# Tuning a minibinder against a Vibrio transhydrogenase

The target is NAD/NADP transhydrogenase subunit beta from Vibrio, possibly one domain of it.

Target sequence: MALLFQSQLCMLGDQTFSVEQLANNTLRPSEKNELIPQTRESSVLPAHDRLTHYSEALSECGVEGQVYLLLPKLSDKVELQRITTLLLSVFQQVEPQHLALYPYGSASFLMALSRIQREVKQTKPLWIVALHVADAKGDHDSLVVARCSAQKQGLIFNKIAIDLQLDSSNTAVSHVVKQLGNSCAQELDELMLSTEGNEPVWLDSIQFLSPWVNRDTSYRLIGTTTGSLGASGGVLKAICACLQPKETHDKNYSGIQLDIERGGYAVGATYRWGSE

Starting binder: SIRLFIFYKKDDDVDEFEVDVAVDDDDDESRAKAFLLALAIAMVAEDNFDDADDDEVKEKLKKVIDEF

The predicted pose of the binder on its target:
């Protein structure tokens, strides 16, 4: 099944940003990228006050039908209450049985992807609402609202690998990357990676992709431009993959996506652009 | 019911389990309570379900629901 991911709203900190410019920047990082928010100090305001803009913006998106909520990895009750308050407009617009919750931070999108593939319809897109709440100095909140539809041409995900380690572990990333390497059928055009943490385990795990990586393989690191994206990162990577130039899509373009959530969640997928 | 998807390790693989969290009344307060419960369940499930089987998952979920 070929999927198209299109943004409805992309916010980083208190500003909207152009996902087209983000995609172009990650393809040609040698140019200046003043069009993407570079650095905004985390607000000194509490998270509740920072996220008021997101609640208002989200209410105006017209989210409806089938909705996938990609949320931060949970740590305490105060975070639960903040997130609930932010999402009130979704609760008002969407029937409860149409909400699907994936509160797994950076891993959320790929963990949801198998079900998204089963539930997406050709004539009615499903909605994805992905939220990151800043949790470190210099970090930014982010909100991505996207639509996913079944299309004649689009992203085809061949393998989705998930490994849950509930403690600190290097093996989850290696296990996922090995599964991705075993599922590759052609040399990879791109690797959609995270820059958060610059994990030593990723460096040790790249060997499992060595038969499929060459000097022309693009290493795309959207987090270098945006900073940490949490749950928003996975869907942004998929949107960026959809925004490749037409000539890239004509060549049966292929890649992998790897998303790592601290605390042991590693998720990955192989994909190509193609026809269903 | 709000659909929460919980992931756990079963043997050498990872399984998805759907938890349907009931919404008692058709109002905003009831929806918010169900959402909070769903997130609380997800938080507990993440910490507790390594190598569990389906019966262990259901038992732990019941304990979380009762406590909440």
């Amino acid at each position: 099944m070929a999927l198209l991911f299109q943004s409805q709203l992309c916010m980083l900190g208190d500003q909207t940003f152009s996902v087209e410019q983000l995609a172009n920047n990650t393809l040609r990082p040698s140019e200046k990228n003043e069009l993407i928010p570079q650095t905004r100090e985390s607000s000194v305001l509490p998270a509740h006050d920072r996220l008021t803009h997101y609640s208002e913006a989200l209410s105006e998106c017209g989210v409806e039908g089938q909705v996938y909520l990609l949320l931060p990895k949970l740590s305490d009750k105060v975070e639960l209450q903040r997130i609930t308050t932010l999402l009130l407009s979704v609760f008002q617009q969407v029937e409860p049985q149409h909400l699907a919750l994936y509160p797994y931070g950076s891993a959320s999108f790929l963990m949801a992807l198998s079900r998204i593939q089963r539930e997406v319809k050709q004539t009615k897109p499903l909605w994805i609402v992905a939220l990151h709440v800043a949790d470190a100095k210099g970090d930014h909140d982010s909100l991505v609202v996207a639509r996913c539809s079944a299309q004649k041409q689009g992203l085809i995900f061949n393998k989705i690998a998930i490994d849950l380690q509930l403690d600190s572990s290097n093996t989850a990333v290696s296990h996922v990357v090995k599964q991705l390497g075993n599922s590759c059928a052609q040399e990879l055009d791109e690797l959609m990676l995270s820059t958060e943490g610059n994990e030593p385990v990723w460096l040790d795990s790249i060997q499992f992709l060595s038969p499929w990586v060459n000097r022309d393989t693009s290493y795309r690191l959207i987090g270098t431009t945006t900073g940490s994206l949490g749950a928003s990162g996975g869907v942004l990577k998929a949107i960026c993959a959809c925004l490749q130039p037409k000539e890239t899509h004509d060549k049966n373009y292929s890649g992998i996506q790897l998303d790592i959530e601290r605390g042991g969640y590693a998720v990955g997928a192989t994909y190509r652009w193609g026809s269903e | 019911s709000i659909r929460l998807f919980i992931f756990y390790k079963k043997d050498d693989d990872v399984d998805e389990f759907e938890v349907d969290v009931a919404v008692d009344d058709d109002d905003d307060e009831s929806r918010a309570k169900a959402f909070l419960l769903a997130l609380a369940i997800a938080m507990v499930a993440e910490d507790n379900f390594d190598d569990a089987d389906d019966d262990e998952v259901k038992e732990k979920l019941k304990k979380v629901i009762d406590e909440f």

All structures and effects on binding described here are computed, not measured.

## 1. K9D+F35S+L39K+E46D

The binder's F35 sits among target residues including L87, F91 and L101. Its helix neighbor L39 contacts target L74, L80 and P103, E46 pairs with target K73, and K9 grazes target L164.

Predicted binding is reduced, and the starting design remains the incumbent. The pose shifts: S35 only brushes target Q81, K39 meets target K77, and both aspartates make little contact. Polar residues probably leave the hydrophobic patch poorly covered.

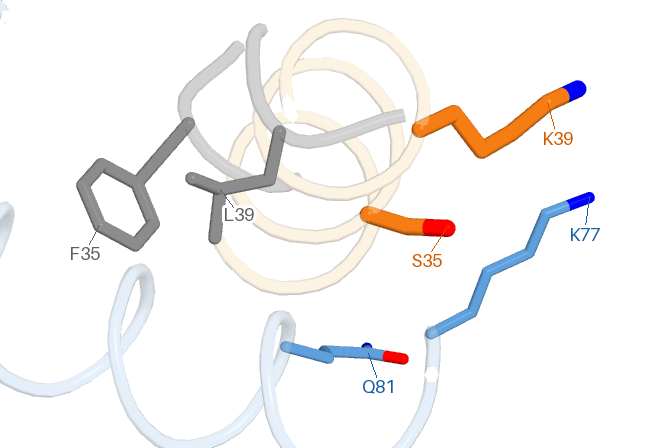
F35S and L39K near target K77 and Q81, with the old binder laid onto the new pose (old side chains gray, new orange, target residues blue). These views use one predicted model apiece and draw its polar contacts as dashes; the discussion ignores those that don't recur across predictions.

## 2. E16L+L39I

E16, on the binder's second strand, forms salt bridges with target R115 and R118 and a hydrogen bond with Y102. L39 rests on the target's leucines.

The variant comes out far behind in the prediction, with no reliable placement. Leucine cannot reproduce the glutamate's polar bonds, a likely cost, although the branched isoleucine may also fit poorly.

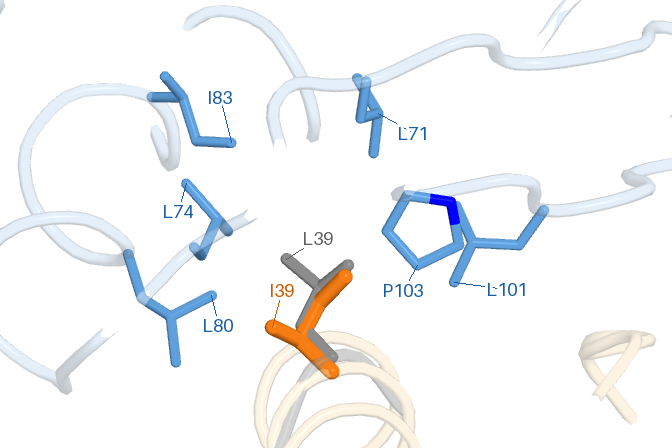
L39I with target L71, L74, L80, I83, L101 and P103.

## 3. S1D+I2V+D28S+F68V

The binder's S1 bonds through its backbone to target Q97, and I2 contacts target P96 and L101. D28 hydrogen-bonds to target Q92, while F68 skims target K77.

These mutations are predicted to diminish binding and are dropped. D1 and V2 keep their partners, but S28 loses its hydrogen bond and binder R31 leaves the side chain of target F91. Several small losses may add up.

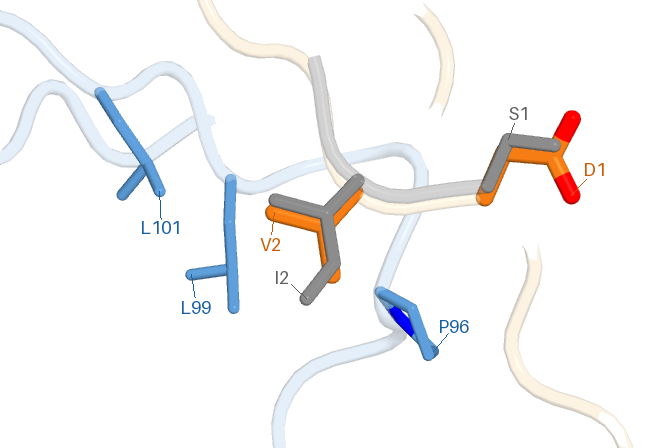
I2V and S1D beside target P96, L99 and L101.

## 4. L4F+F5V+Y8K+M43Y

On the binder's first strand, L4 touches target P103, F5 lies against target A100, Y102 and R115, and Y8 grazes target L164. M43, on the helix, meets target L74 and S75.

The set is predicted to destabilize the complex severely, leaving no credible pose. Removing the ring at 5 while adding bulk at 4 and 43 could spoil the fit, but the effects cannot be separated.

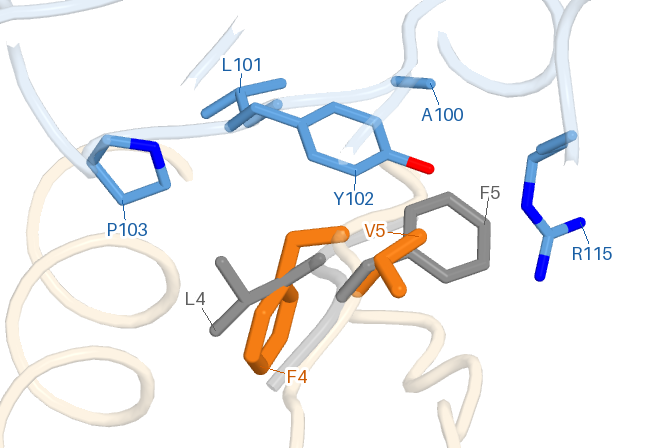
F5V and L4F with target A100, L101, Y102, P103 and R115.

## 5. R3Y+E16S

The binder's R3 pairs its backbone with target L99 and L101, hydrogen-bonds to Q66 and forms a salt bridge with E119. E16 engages the target's R115 and R118.

Expected affinity falls sharply, and the binder cannot be placed with confidence. Both variants lacking E16 have now lost their pose, suggesting that its charge matters, though each carries a second mutation.

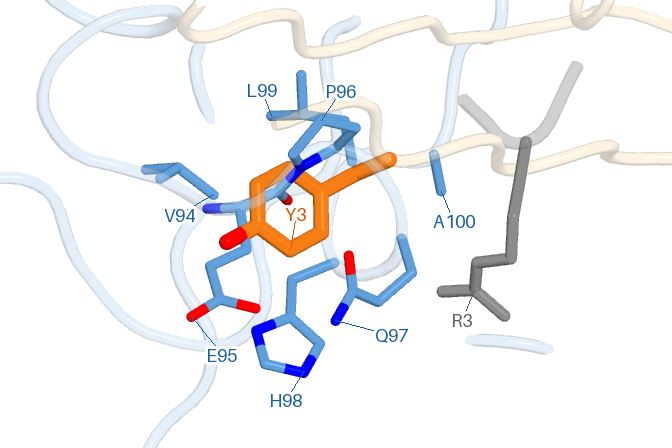
R3Y laid onto the earlier design's pose, near target V94 through A100.

## 6. A40F

A40, on the binder's helix, only just reaches target L80.

The mutation is predicted to boost binding, and this variant becomes the incumbent. F40 now rests against L80, probably burying greasy surface that alanine leaves exposed. That appears to outweigh the lost contacts of binder F35 with target L71 and binder D50 with target L166.

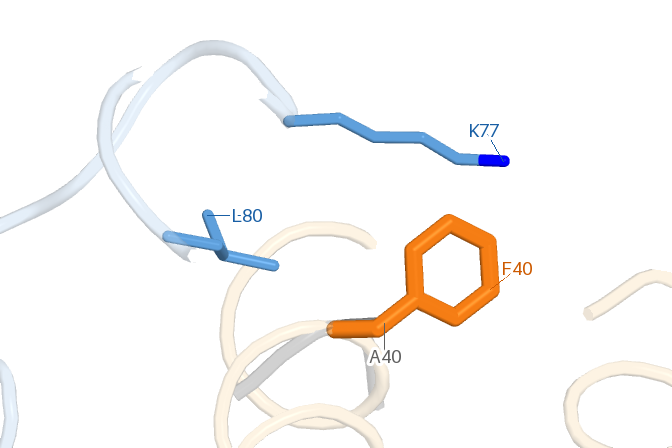
A40F beside target K77 and L80.

## 7. I2A+R3K+L36Y+A38G

The binder's I2 covers target P96 and L101, and R3 pairs with target E119. On the helix, L36 touches target L80 and Q81, and A38 grazes target L101.

Predicted binding is greatly reduced, so the incumbent stays. K3 keeps the backbone pairing but loses the salt bridge, A2 touches only target L99, and Y36 meets target L80 and T84. Shorter strand side chains may loosen this end, and glycine may weaken the helix.

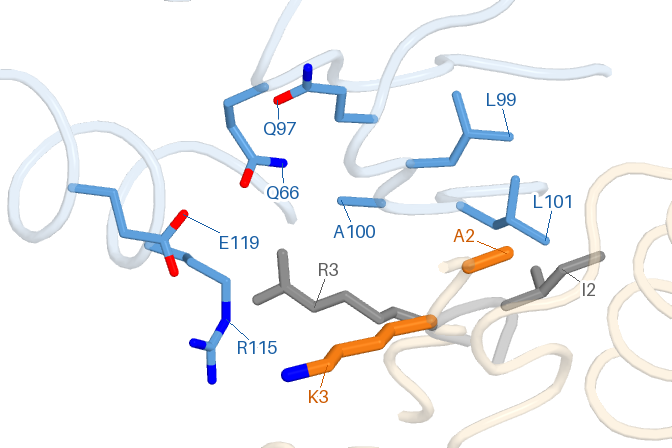
R3K and I2A with target Q66, Q97, L99, A100, L101, R115 and E119.

## 8. K9R

K9, on the binder's first strand, has no lasting contact with the target.

Predicted binding is essentially unchanged, and the mutation is not kept. R9 gains a salt bridge with target D163 and a hydrogen bond to the L164 backbone. Such bonds may only repay the cost of shedding water and immobilizing a long side chain.

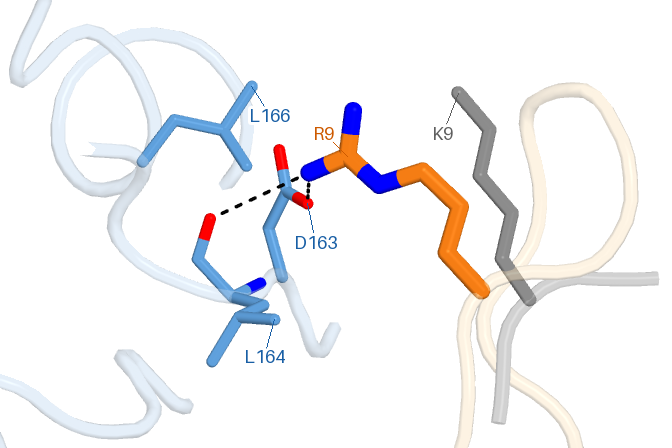
K9R near target D163, L164 and L166.

## 9. L39V+E46F

The binder's L39 fits among target L74, L80, I83 and P103, and E46 forms a salt bridge with target K73.

This pair is expected to reduce affinity and is set aside. F46 trades the salt bridge for contacts with target L164, L166 and G263 through Y265. V39 no longer reaches I83 or P103, so an underfilled pocket may outweigh whatever the ring adds.

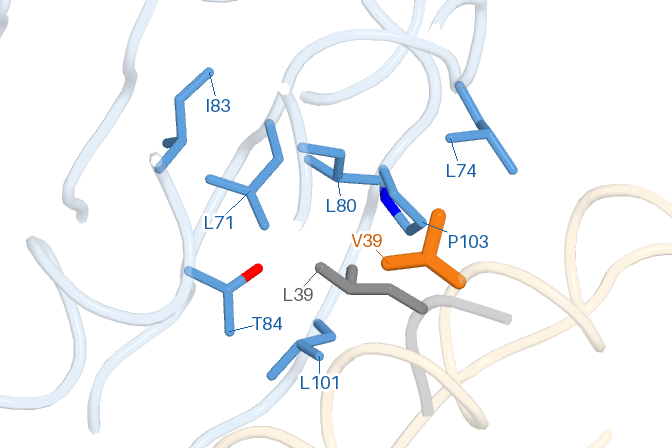
L39V among target L71, L74, L80, I83, T84, L101 and P103.

## 10. L36E+E46Q

On the binder's helix, L36 lies against target L80 and Q81, while E46 pairs with target K73.

The variant comes out ahead in the prediction and replaces the incumbent. E36 keeps the L80 contact and hydrogen-bonds to Q81. Q46 gives up the salt bridge for a hydrogen bond to the target's L74 backbone. Long polar side chains may suit these borders of the hydrophobic patch, though neither mutation is tested alone.

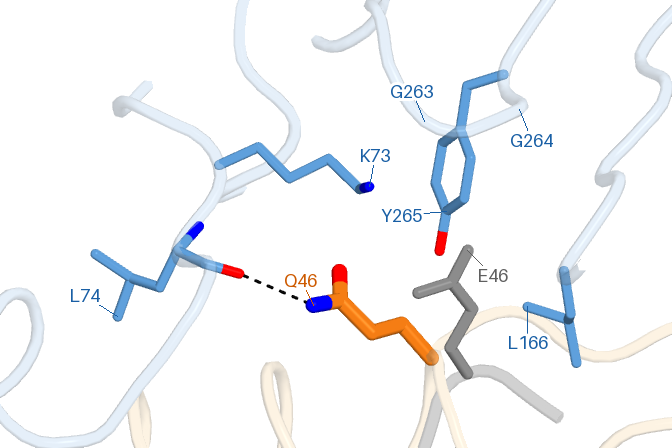
E46Q with target K73, L74, L166, G263, G264 and Y265.

## 11. S1G+A32R

The binder's S1 now only brushes target P96 and Q97, and A32 touches target L88.

Predicted binding stays about level, and the incumbent holds. G1 makes a backbone bond with Q97, R32 spans target T84 and L88, and binder F7 gains target Y265. Losses elsewhere, including F40's contact with target L80, may cancel these gains.

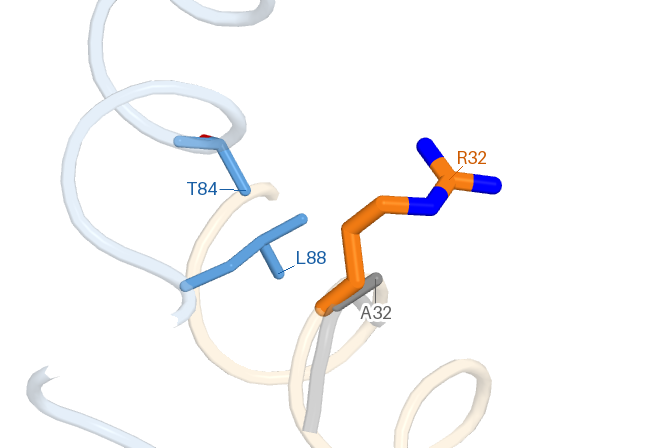
A32R beside target T84 and L88.

## 12. K9R+D28Q+A32R+D50N

The binder's K9 grazes target L164, D28 has no persistent partner, A32 touches target L88, and D50 rests on target L166.

Together these are predicted to stabilize the complex, and all are carried forward. R9 pairs with target D163, R32 stays on L88, and Q28 and N50 make only light contact. Binder F7 again reaches target Y265, and R31 meets target Q92. Neither arginine brought a gain earlier, so removing the aspartates' negative charge, or the combination itself, may be responsible.

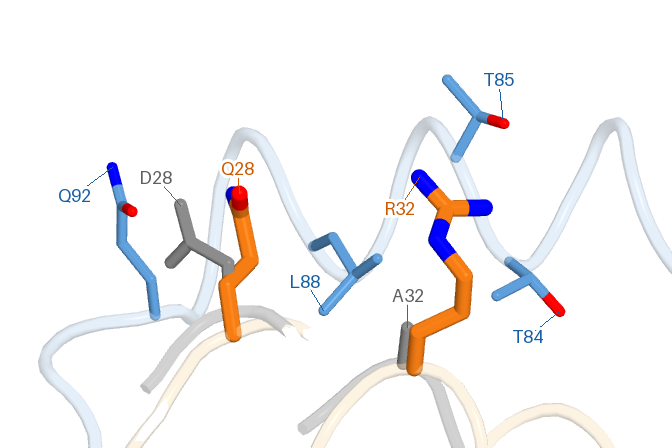
A32R and D28Q near target T84, T85, L88 and Q92.

## 13. D20N+A34M

Neither D20, on the binder's second strand, nor A34, on its helix, contacts the target consistently.

The pair is expected to reduce affinity greatly and is discarded. N20 still has no partner. M34 reaches target P96, but binder V23 loses that same proline and R31 loses its hydrogen bond to the target's V94 backbone. The methionine may crowd out better-placed neighbors.

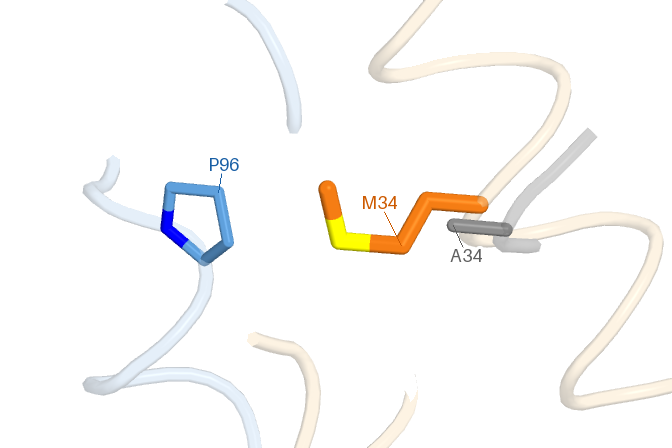
A34M next to target P96.

## 14. F7G+M43R

The binder's F7 nestles among target Y102, Y104, M111, I162 and Y265. M43 lies along target L74, S75 and D76.

Predicted binding drops steeply, leaving the incumbent in place. G7 offers only backbone hydrogen bonds, R43 touches target L74, S75 and L80, and binder E16 loses its salt bridge with target R118. Emptying the aromatic pocket is the likeliest cause, though arginine may contribute.

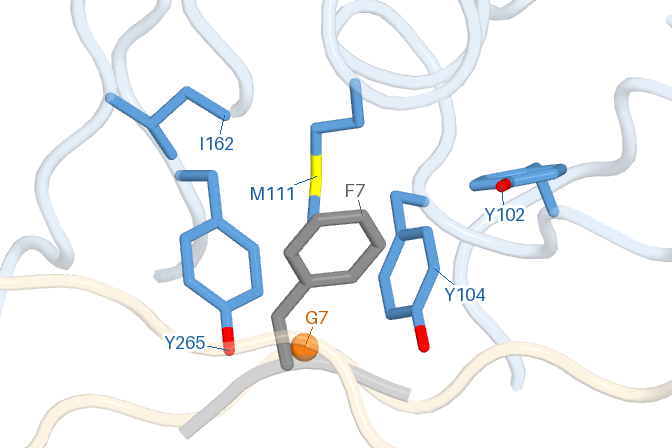
F7G with target Y102, Y104, M111, I162 and Y265.

## 15. L4M+M43G

The binder's L4 contacts target P103, and M43 covers target L74 through D76.

This variant falls far behind in the prediction. M4 and G43 scarcely reach the target, and the backbone bonds from binder F5 to target L101 and from binder F7 to target Y265 disappear. Lost side-chain support probably loosens the strand pairing.

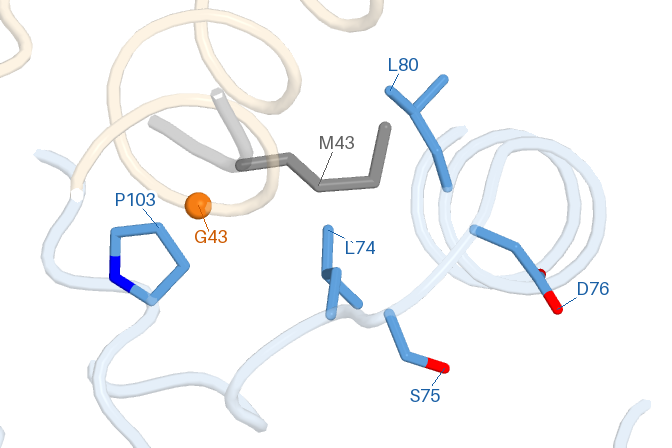
M43G near target L74, S75, D76, L80 and P103.

## What the target wants

The best design is variant 12, which carries K9R+D28Q+A32R+L36E+A40F+E46Q+D50N and is predicted to bind far better than the start.

Final binder: SIRLFIFYRKDDDVDEFEVDVAVDDDDQESRRKAFELALFIAMVAQDNFNDADDDEVKEKLKKVIDEF

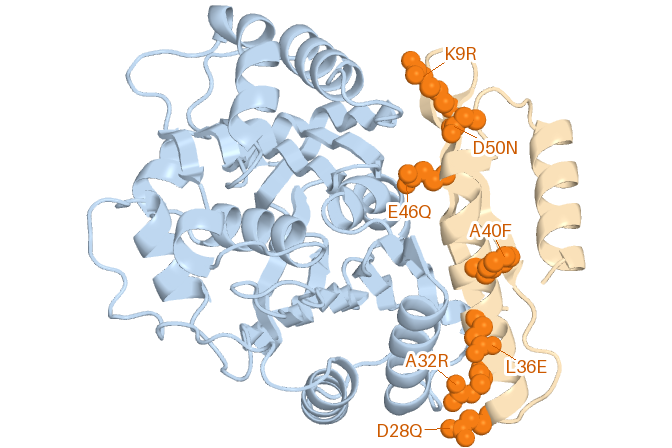
The final complex, with the target pale blue, the binder pale orange and side chains that differ from the start as orange spheres.

The predictions favor a binder strand that pairs, through positions 3 and 5, with the target's backbone at L99 and L101. This strand needs hydrophobic side chains at 2 and 4, and aromatic rings at 5 and 7 beside target Y102. Complementary charges flank it, with binder R3 facing target E119 and binder E16 facing target R115 and R118.

On the binder's helix, the favored core is F35 against target L87 and L88, L39 between target L74 and I83, M43 along target L74 through D76, and F40 on target L80. Only F40 shows a predicted gain in isolation; the other preferences are inferred from combined mutations. The borders accept long polar residues, such as E36 and Q46.

The predictions argue against shrinking or charging the hydrophobic core, removing the charges at 3 and 16, putting glycine in the helix, or crowding target P96 from position 34. An extra salt bridge, as at position 9, need not improve predicted binding by itself.